A tryptophan sits in the middle of this binding site, on a helix it shares with other aromatic residues and a glutamate. The target is an XRE family transcriptional regulator from Bacteroidota, and the binder is a nanobody.

Target: MGREQKYLAKGENDHPDLGNFVHWYILEFQLKKKDIADTLQILPTTLNQYFKKRSMQFGILWRLSQAMKFNLVMAIGEHLNIPFETKVEKELRAELVEKEELIKTMEIELGVYKRIVEK

Starting nanobody: QVQLVESGGGLVQAGGSLRLSCAASGSISSIIITGWYRQAPGKQRELVATINNVGSTKYADSVKGRFTISRDNAKNTVYLQMNSLKPEDTAVYYCRHVENFFDGSYDYWGQGTQVTVSS

Predicted structure:
């Protein structure tokens, strides 16, 4: 009987099956299990055991993200669905405001030209 | 759900270039793998190139250095730039789009576009 069974309960807010996801990604993005295992400095059989586990140590998750060149931490963070704004999102929002002001100015100018042409 | 529109196929002489496009509409997942596959008459469908939603790519050995897959996130469109085309590249090219929501994945295929390379 493992410690995980005592503290992990099923519910609608339970974390995703991380082993299953990692296995899916490796297959779908055509990564080689041997190359991933070599990068992590583990045996391929050890990697296969990770696929069978719903949860994994964060250090393993971190190293898998690097080996797969896929940010699992951000993907899980988006799935968690708790608000967070990245630096890039802040920059894009500021740029959006600037572009919205420019469009507003252009619409005003277009309206003036339309009145001149339609007189 | 997801609709895929492929374009850019046609007839071209050996050594020429074509650019295929795959526009996806209705996609809402943040975990996306998009790929180009090809099938020549009498052969099995084979992977040509894949790209994930953050720009990481993989290529078949037969096209490496000649083909480039790229992604325009604003248009939700994936491109396959095919340079130095050979008669062996003659095939129907299919766009494949895979989304994952941590509770499963959904697989979508385009109708295909013919690429014919004359010698």
């Amino acid at each position: 009987m493992g410690r995980e069974q005592k503290y992990l309960a099923k519910g609608e807010n339970d974390h995703p099956d991380l082993g299953n996801f990692v296995h899916w990604y490796i297959l779908e993005f055509q990564l080689k299990k041997k190359d991933i295992a070599d990068t992590l400095q583990i045996l391929p059989t050890t990697l296969n055991q990770y696929f069978k586990k719903r949860s994994m140590q964060f250090g393993i998750l971190w190293r898998l993200s690097q080996a797969m060149k896929f940010n699992l931490v951000m993907a899980i963070g988006e799935h968690l669905n708790i608000p967070f704004e990245t630096k890039v999102e802040k920059e894009l929002r500021a740029e959006l405001v600037e572009k919205e002001e420019l469009i507003k100015t252009m619409e005003i100018e277009l309206g003036v030209y339309k009145r001149i042409v339609e007189k | 759900q997801v609709q895929l529109v492929e374009s850019g196929g046609g007839l071209v002489q050996a050594g020429g270039s074509l650019r295929l496009s795959c526009a996806a509409s209705g996609s809402i997942s943040s975990i996306i793998i998009t790929g180009w596959y090809r099938q020549a008459p009498g052969k099995q469908r084979e992977l040509v190139a894949t790209i994930n939603n953050v720009g990481s790519t993989k290529y078949a050995d037969s096209v490496k250095g000649r083909f480039t897959i790229s992604r325009d996130n604003a248009k939700n469109t994936v491109y396959l730039q095919m340079n130095s085309l050979k008669p062996e590249d003659t095939a129907v090219y299919y766009c494949r789009h895979v989304e994952n929501f941590f509770d499963g994945s959904y697989d979508y295929w385009g109708q295909g576009t013919q690429v014919t390379v004359s010698s």

All structures and binding effects here are computed, not measured. Numbering runs sequentially along each chain rather than following an antibody scheme.

At the start, the nanobody's CDR1 and CDR3 loops surround the target's Trp24 and Phe21, while CDR2 meets its Tyr25 and Phe29. Each trial modifies the parent sequence, meaning the best design so far.

## Trial 1: Along CDR3

The R96E, F101Y, F102L form is predicted to perform worse against the target than the parent sequence, and has no reliable pose. Glu96 replaces the binder's salt bridge to target Glu28 with a likely repulsion. Leu102 removes a ring that lay against target Pro16, Phe21, Ala75, Ile76 and His79, whereas binder Phe101 only grazed His79. Their effects cannot be separated.

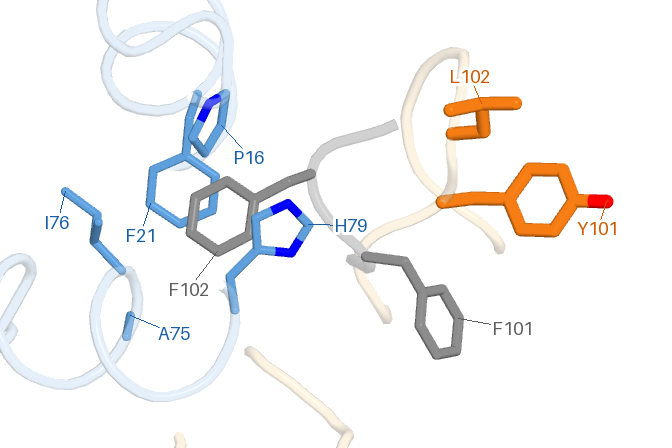
F102L and F101Y overlaid on the parent pose, with old side chains gray, new ones orange, and target residues including Pro16, Phe21 and His79 blue. In every panel, a dashed line is a polar contact in that particular model; only those that persist from model to model count as bonds in the text.

## Trial 2: Leucine at 50

The T50L variant's predicted grip on the target is tighter than before. In CDR2, Thr50 touched target Phe29, and leucine keeps that contact while reaching Gln30. Its longer, nonpolar side chain plausibly covers the ring better. Binder Ile32 also gains contact with target Trp24, and T50L is carried forward.

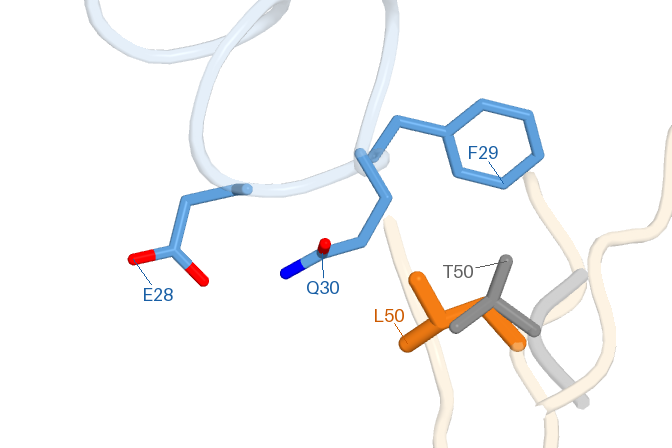
T50L beside target Glu28, Phe29 and Gln30.

## Trial 3: Hydrophobic swaps

With I33L, L50V and V54Y, the nanobody is expected to bind more loosely. Leu33 trades target Glu28 for Trp24, and the shorter Val50 loses target Gln30. Tyr54 reaches target Phe70 and Asn71, where valine only brushed Lys69. Elsewhere, binder Phe101 gains target Phe21, but binder Ile32 and Asn100 lose contacts with the aromatic helix, which may outweigh the gains.

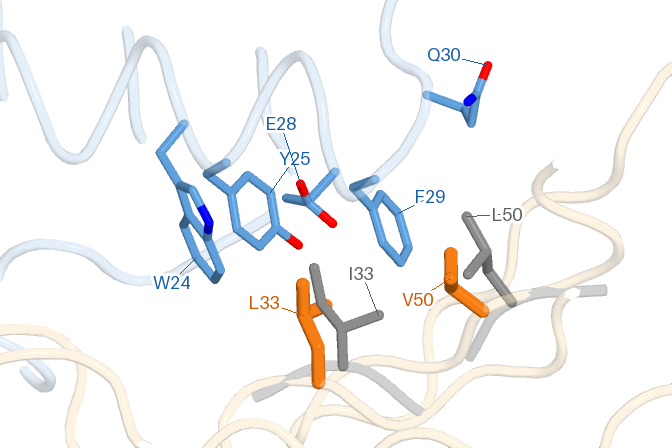
I33L and L50V with target Trp24, Tyr25, Glu28, Phe29 and Gln30.

## Trial 4: Two serines and an arginine

After S56M, R96K and S105F, predicted affinity is far lower, and the binder cannot be placed with confidence. Its small serines sat against target Phe29 and Trp24, respectively, where bulkier replacements may not fit. Lysine keeps the charge at 96 but may not reproduce arginine's pairing with target Glu28.

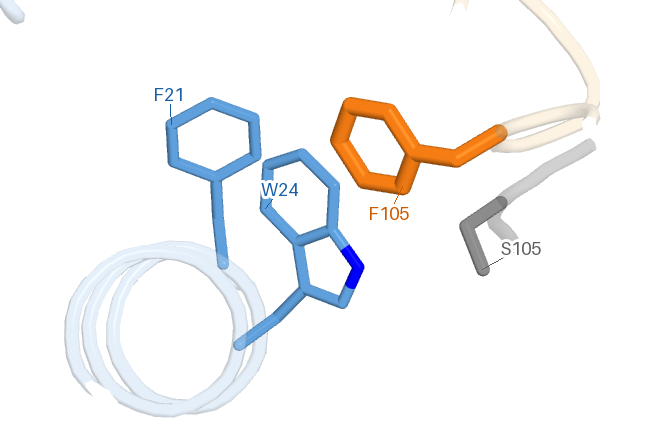
S105F overlaid on the parent pose, near target Phe21 and Trp24.

## Trial 5: Shuffling polarity

Benchmarked against the parent sequence, the I28T, N52L, V54D variant ranks far lower for predicted binding, with no dependable pose. Binder Ile28 had no stable contact, and Val54 only skimmed target Lys69. That makes N52L the natural suspect, since leucine cannot keep asparagine's hydrogen bond to target Tyr25, although this trial does not isolate it.

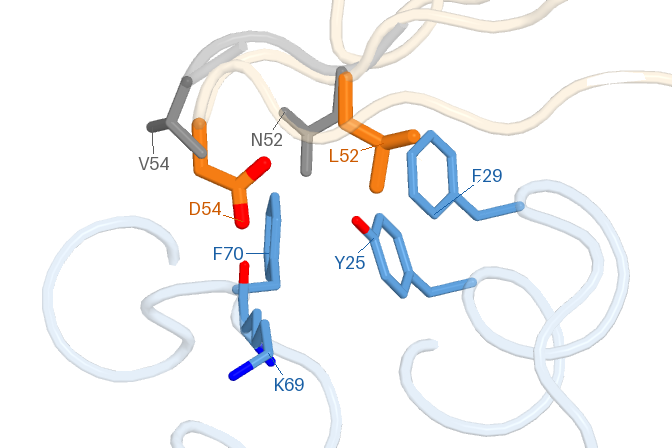
N52L and V54D overlaid on the parent pose, with target Tyr25, Phe29, Lys69 and Phe70.

## Trial 6: Arginine at 100

N100R probably leaves binding about as tight as before, according to the prediction. This CDR3 arginine keeps asparagine's contacts with target Phe21 and Trp24 and adds a hydrogen bond to Asn20. The cost of ordering a long, flexible side chain may cancel that benefit. The parent sequence stays.

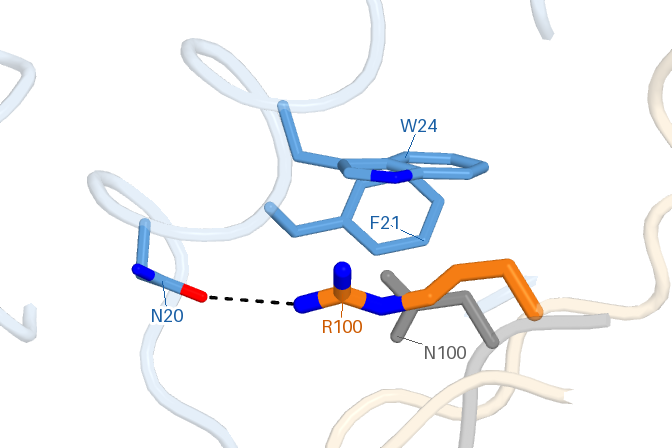
N100R with target Asn20, Phe21 and Trp24.

## Trial 7: Histidine at 50

Against the target, the L50H form is computed to perform worse than the parent sequence. Histidine still meets target Phe29 but loses Gln30. A rigid, polar ring seems to suit this spot less well than leucine does.

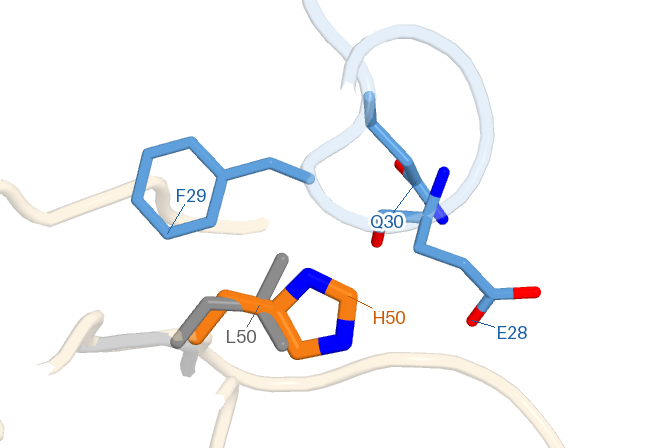
L50H beside target Glu28, Phe29 and Gln30.

## Trial 8: Histidine at 96

The R96H variant's modelled grip is far looser, and its placement becomes uncertain. Here the salt bridge partner of target Glu28 changes alone. Histidine is shorter than arginine and mostly neutral, so it probably offers neither the reach nor the charge that the carboxylate needs.

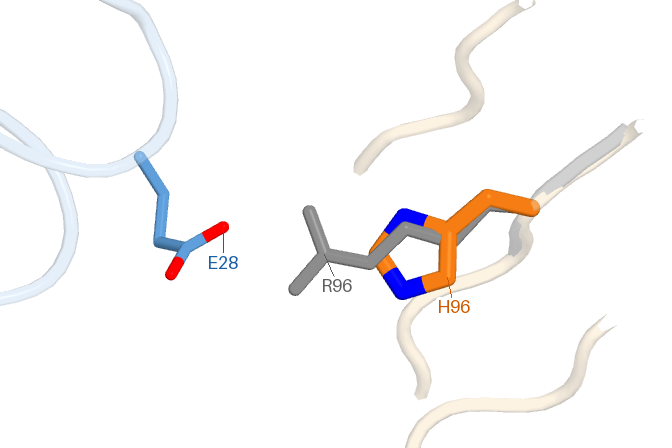
R96H overlaid on the parent pose, with target Glu28.

## Trial 9: Across CDR2 and CDR3

With S56A, R96P and F102I, the nanobody is predicted to bind far more loosely, and no clear pose emerges. Proline removes the salt bridge to target Glu28 and may distort the base of CDR3. Ala56 drops a hydroxyl beside target Phe29, and Ile102 replaces the ring that met target Pro16, Phe21 and His79. Any of these could contribute.

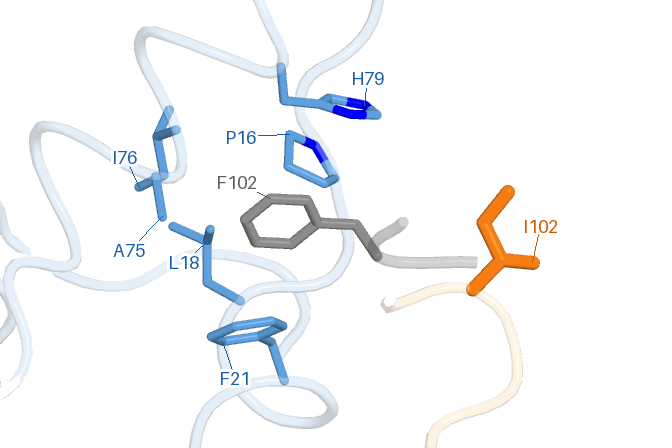
F102I overlaid on the parent pose, among target residues including Pro16, Phe21, Ile76 and His79.

## Trial 10: Histidine at 101

After F101H, computed affinity is higher. Both the old and new CDR3 side chains only graze target His79, so the contacts do not explain the gain. F101H joins T50L in the parent sequence.

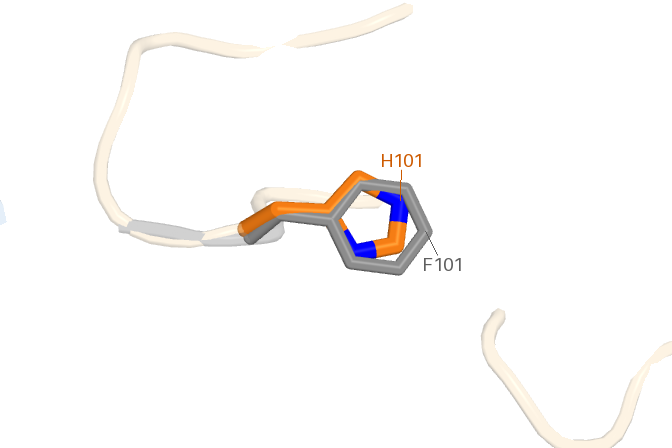
F101H, with no target residue close enough to be drawn.

## Trial 11: Reworking CDR2

Compared with the parent sequence, the L50R, N52L, N53M variant ranks far lower for predicted binding and lacks a trustworthy pose. It brings a charge to the position facing target Phe29 and gives up the hydrogen bond to Tyr25, both plausible costs. Binder Asn53 had only marginal contact with target Phe70.

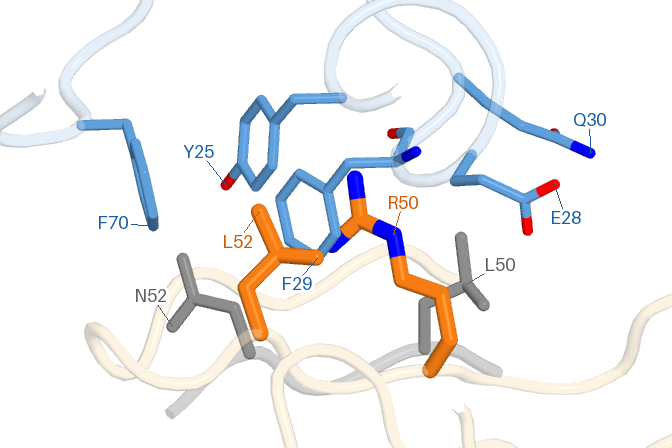
N52L and L50R overlaid on the parent pose, near target Tyr25, Phe29 and Gln30.

## Trial 12: Two isoleucines and a leucine

I32P, I33R and L50F are expected to leave the nanobody binding far less tightly, with its position unresolved. In CDR1, Ile32 lay against target Phe21, Trp24, Tyr25 and Phe70, and Ile33 against target Tyr25, Glu28 and Phe29. Proline may bend the loop, arginine adds charge to a largely aromatic surface, and Phe50 may crowd target Phe29.

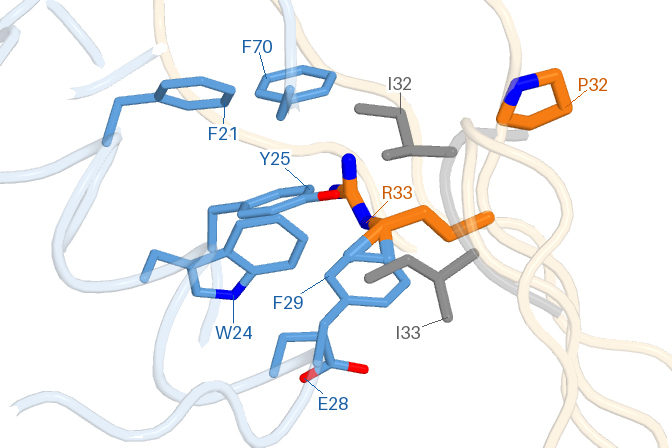
I33R and I32P with target residues including Trp24, Tyr25, Glu28 and Phe29.

## Trial 13: Tyrosine at 52

The N52Y form is predicted to perform far worse than the parent sequence, and yields no convincing pose. Binder Asn52 hydrogen-bonded to target Tyr25 while resting against Phe29. Tyrosine can hydrogen-bond too, but its hydroxyl sits much farther out, on a ring that is probably too large here.

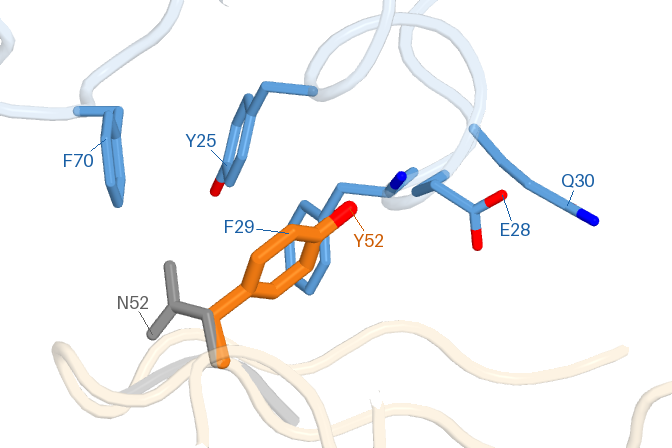
N52Y overlaid on the parent pose, near target Tyr25, Phe29 and Phe70.

## Trial 14: Across CDR1 and CDR3

The I32N, N100R, D103Y variant's computed grip is tighter than before. Asn32 gives up isoleucine's aromatic contacts, while neighboring Ile31 regains target Phe21, Trp24 and Ala75. Arg100 keeps target Phe21 and Trp24 and adds packing and a hydrogen bond with Asn20. Tyr103 brushes target Gly11 and Glu12, where aspartate had no lasting contact. Binder Phe102, meanwhile, loses target Phe21, Ala75 and Ile76.

N100R alone made little difference in an earlier parent sequence, so the gain may reflect this wider rearrangement. All three substitutions are carried forward.

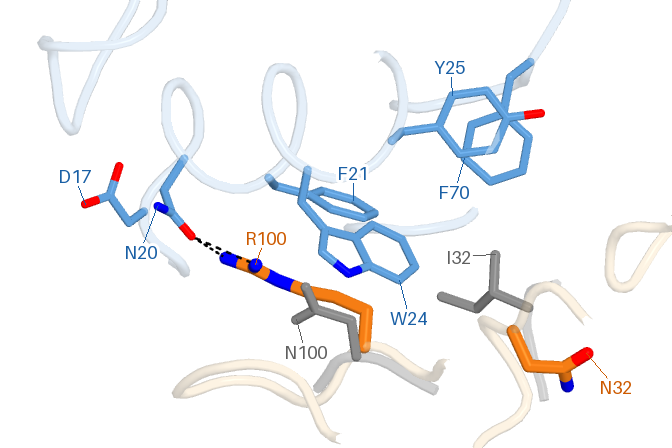
N100R and I32N with target residues including Asn20, Phe21, Trp24 and Tyr25.

## Trial 15: Arginine at 50

With L50R alone, the nanobody is modelled as binding far more loosely, without a settled pose. Leucine fitted against target Phe29 and Gln30. Burying a long, charged side chain there is probably costly, even with target Glu28 nearby.

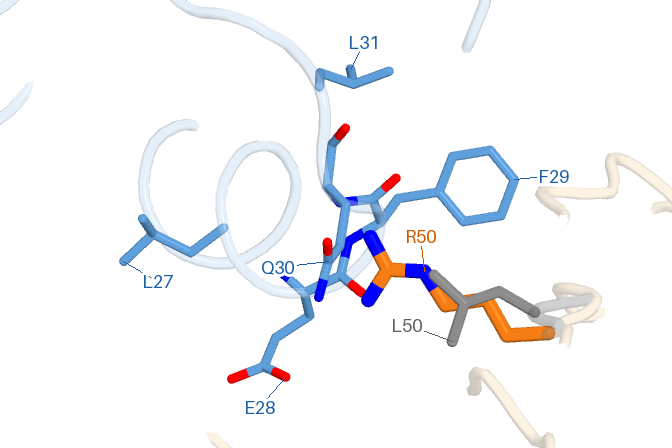
L50R overlaid on the parent pose, beside target Glu28, Phe29 and Gln30.

## Trial 16: Isoleucine at 52

After N52I, predicted affinity is far lower, and the docking is uncertain. Isoleucine is fairly close to asparagine in size and might suit target Phe29, but its side chain cannot hydrogen-bond to Tyr25. That points to the polar contact, though isoleucine's branching could also interfere.

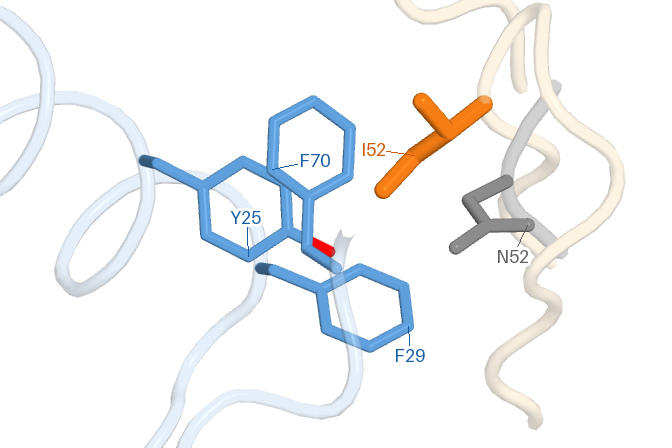
N52I with target Tyr25, Phe29 and Phe70.

## Trial 17: Threonine at 50

Benchmarked against the parent sequence, the L50T variant ranks far lower for predicted binding and cannot be reliably positioned. Threonine offers target Phe29 and Gln30 less nonpolar surface than leucine. Yet the starting nanobody held a pose with Thr50, so the intervening substitutions may have increased its dependence on leucine.

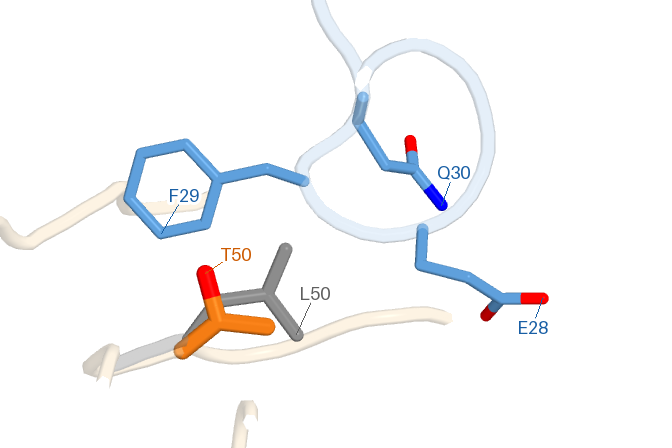
L50T overlaid on the parent pose, beside target Glu28, Phe29 and Gln30.

## What this target wants

The best design carries I32N, T50L, N100R, F101H and D103Y. It ranks far above the start for predicted binding, and its modelled interface is moderately confident.

Final nanobody: QVQLVESGGGLVQAGGSLRLSCAASGSISSINITGWYRQAPGKQRELVALINNVGSTKYADSVKGRFTISRDNAKNTVYLQMNSLKPEDTAVYYCRHVERHFYGSYDYWGQGTQVTVSS

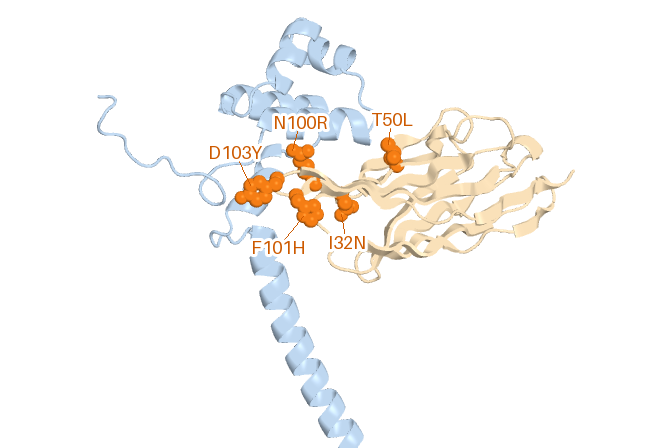
The final complex, with the target pale blue, the binder pale orange, and side chains that differ from the start as orange spheres.

The predictions favor nonpolar cover for the target's aromatic helix, held by well-placed polar contacts. The clearest preferences are binder Arg96 for the salt bridge to target Glu28, a compact Asn52 for the hydrogen bond to target Tyr25, and a medium-sized, aliphatic Leu50 against target Phe29 and Gln30.

Around them, binder Ile31, Ile33 and Val98 cover the aromatic rings, Arg100 reaches target Asn20, and Phe102 meets target His79 and the loop from Asp14 to Pro16. Small residues at binder positions 56 and 105 may help, though they change only in combinations. Peripheral positions 101 and 103 appear to leave room for variation.

The predictions argue against replacing Arg96, putting bulky or hydrophobic residues at 52, or making position 50 polar or charged.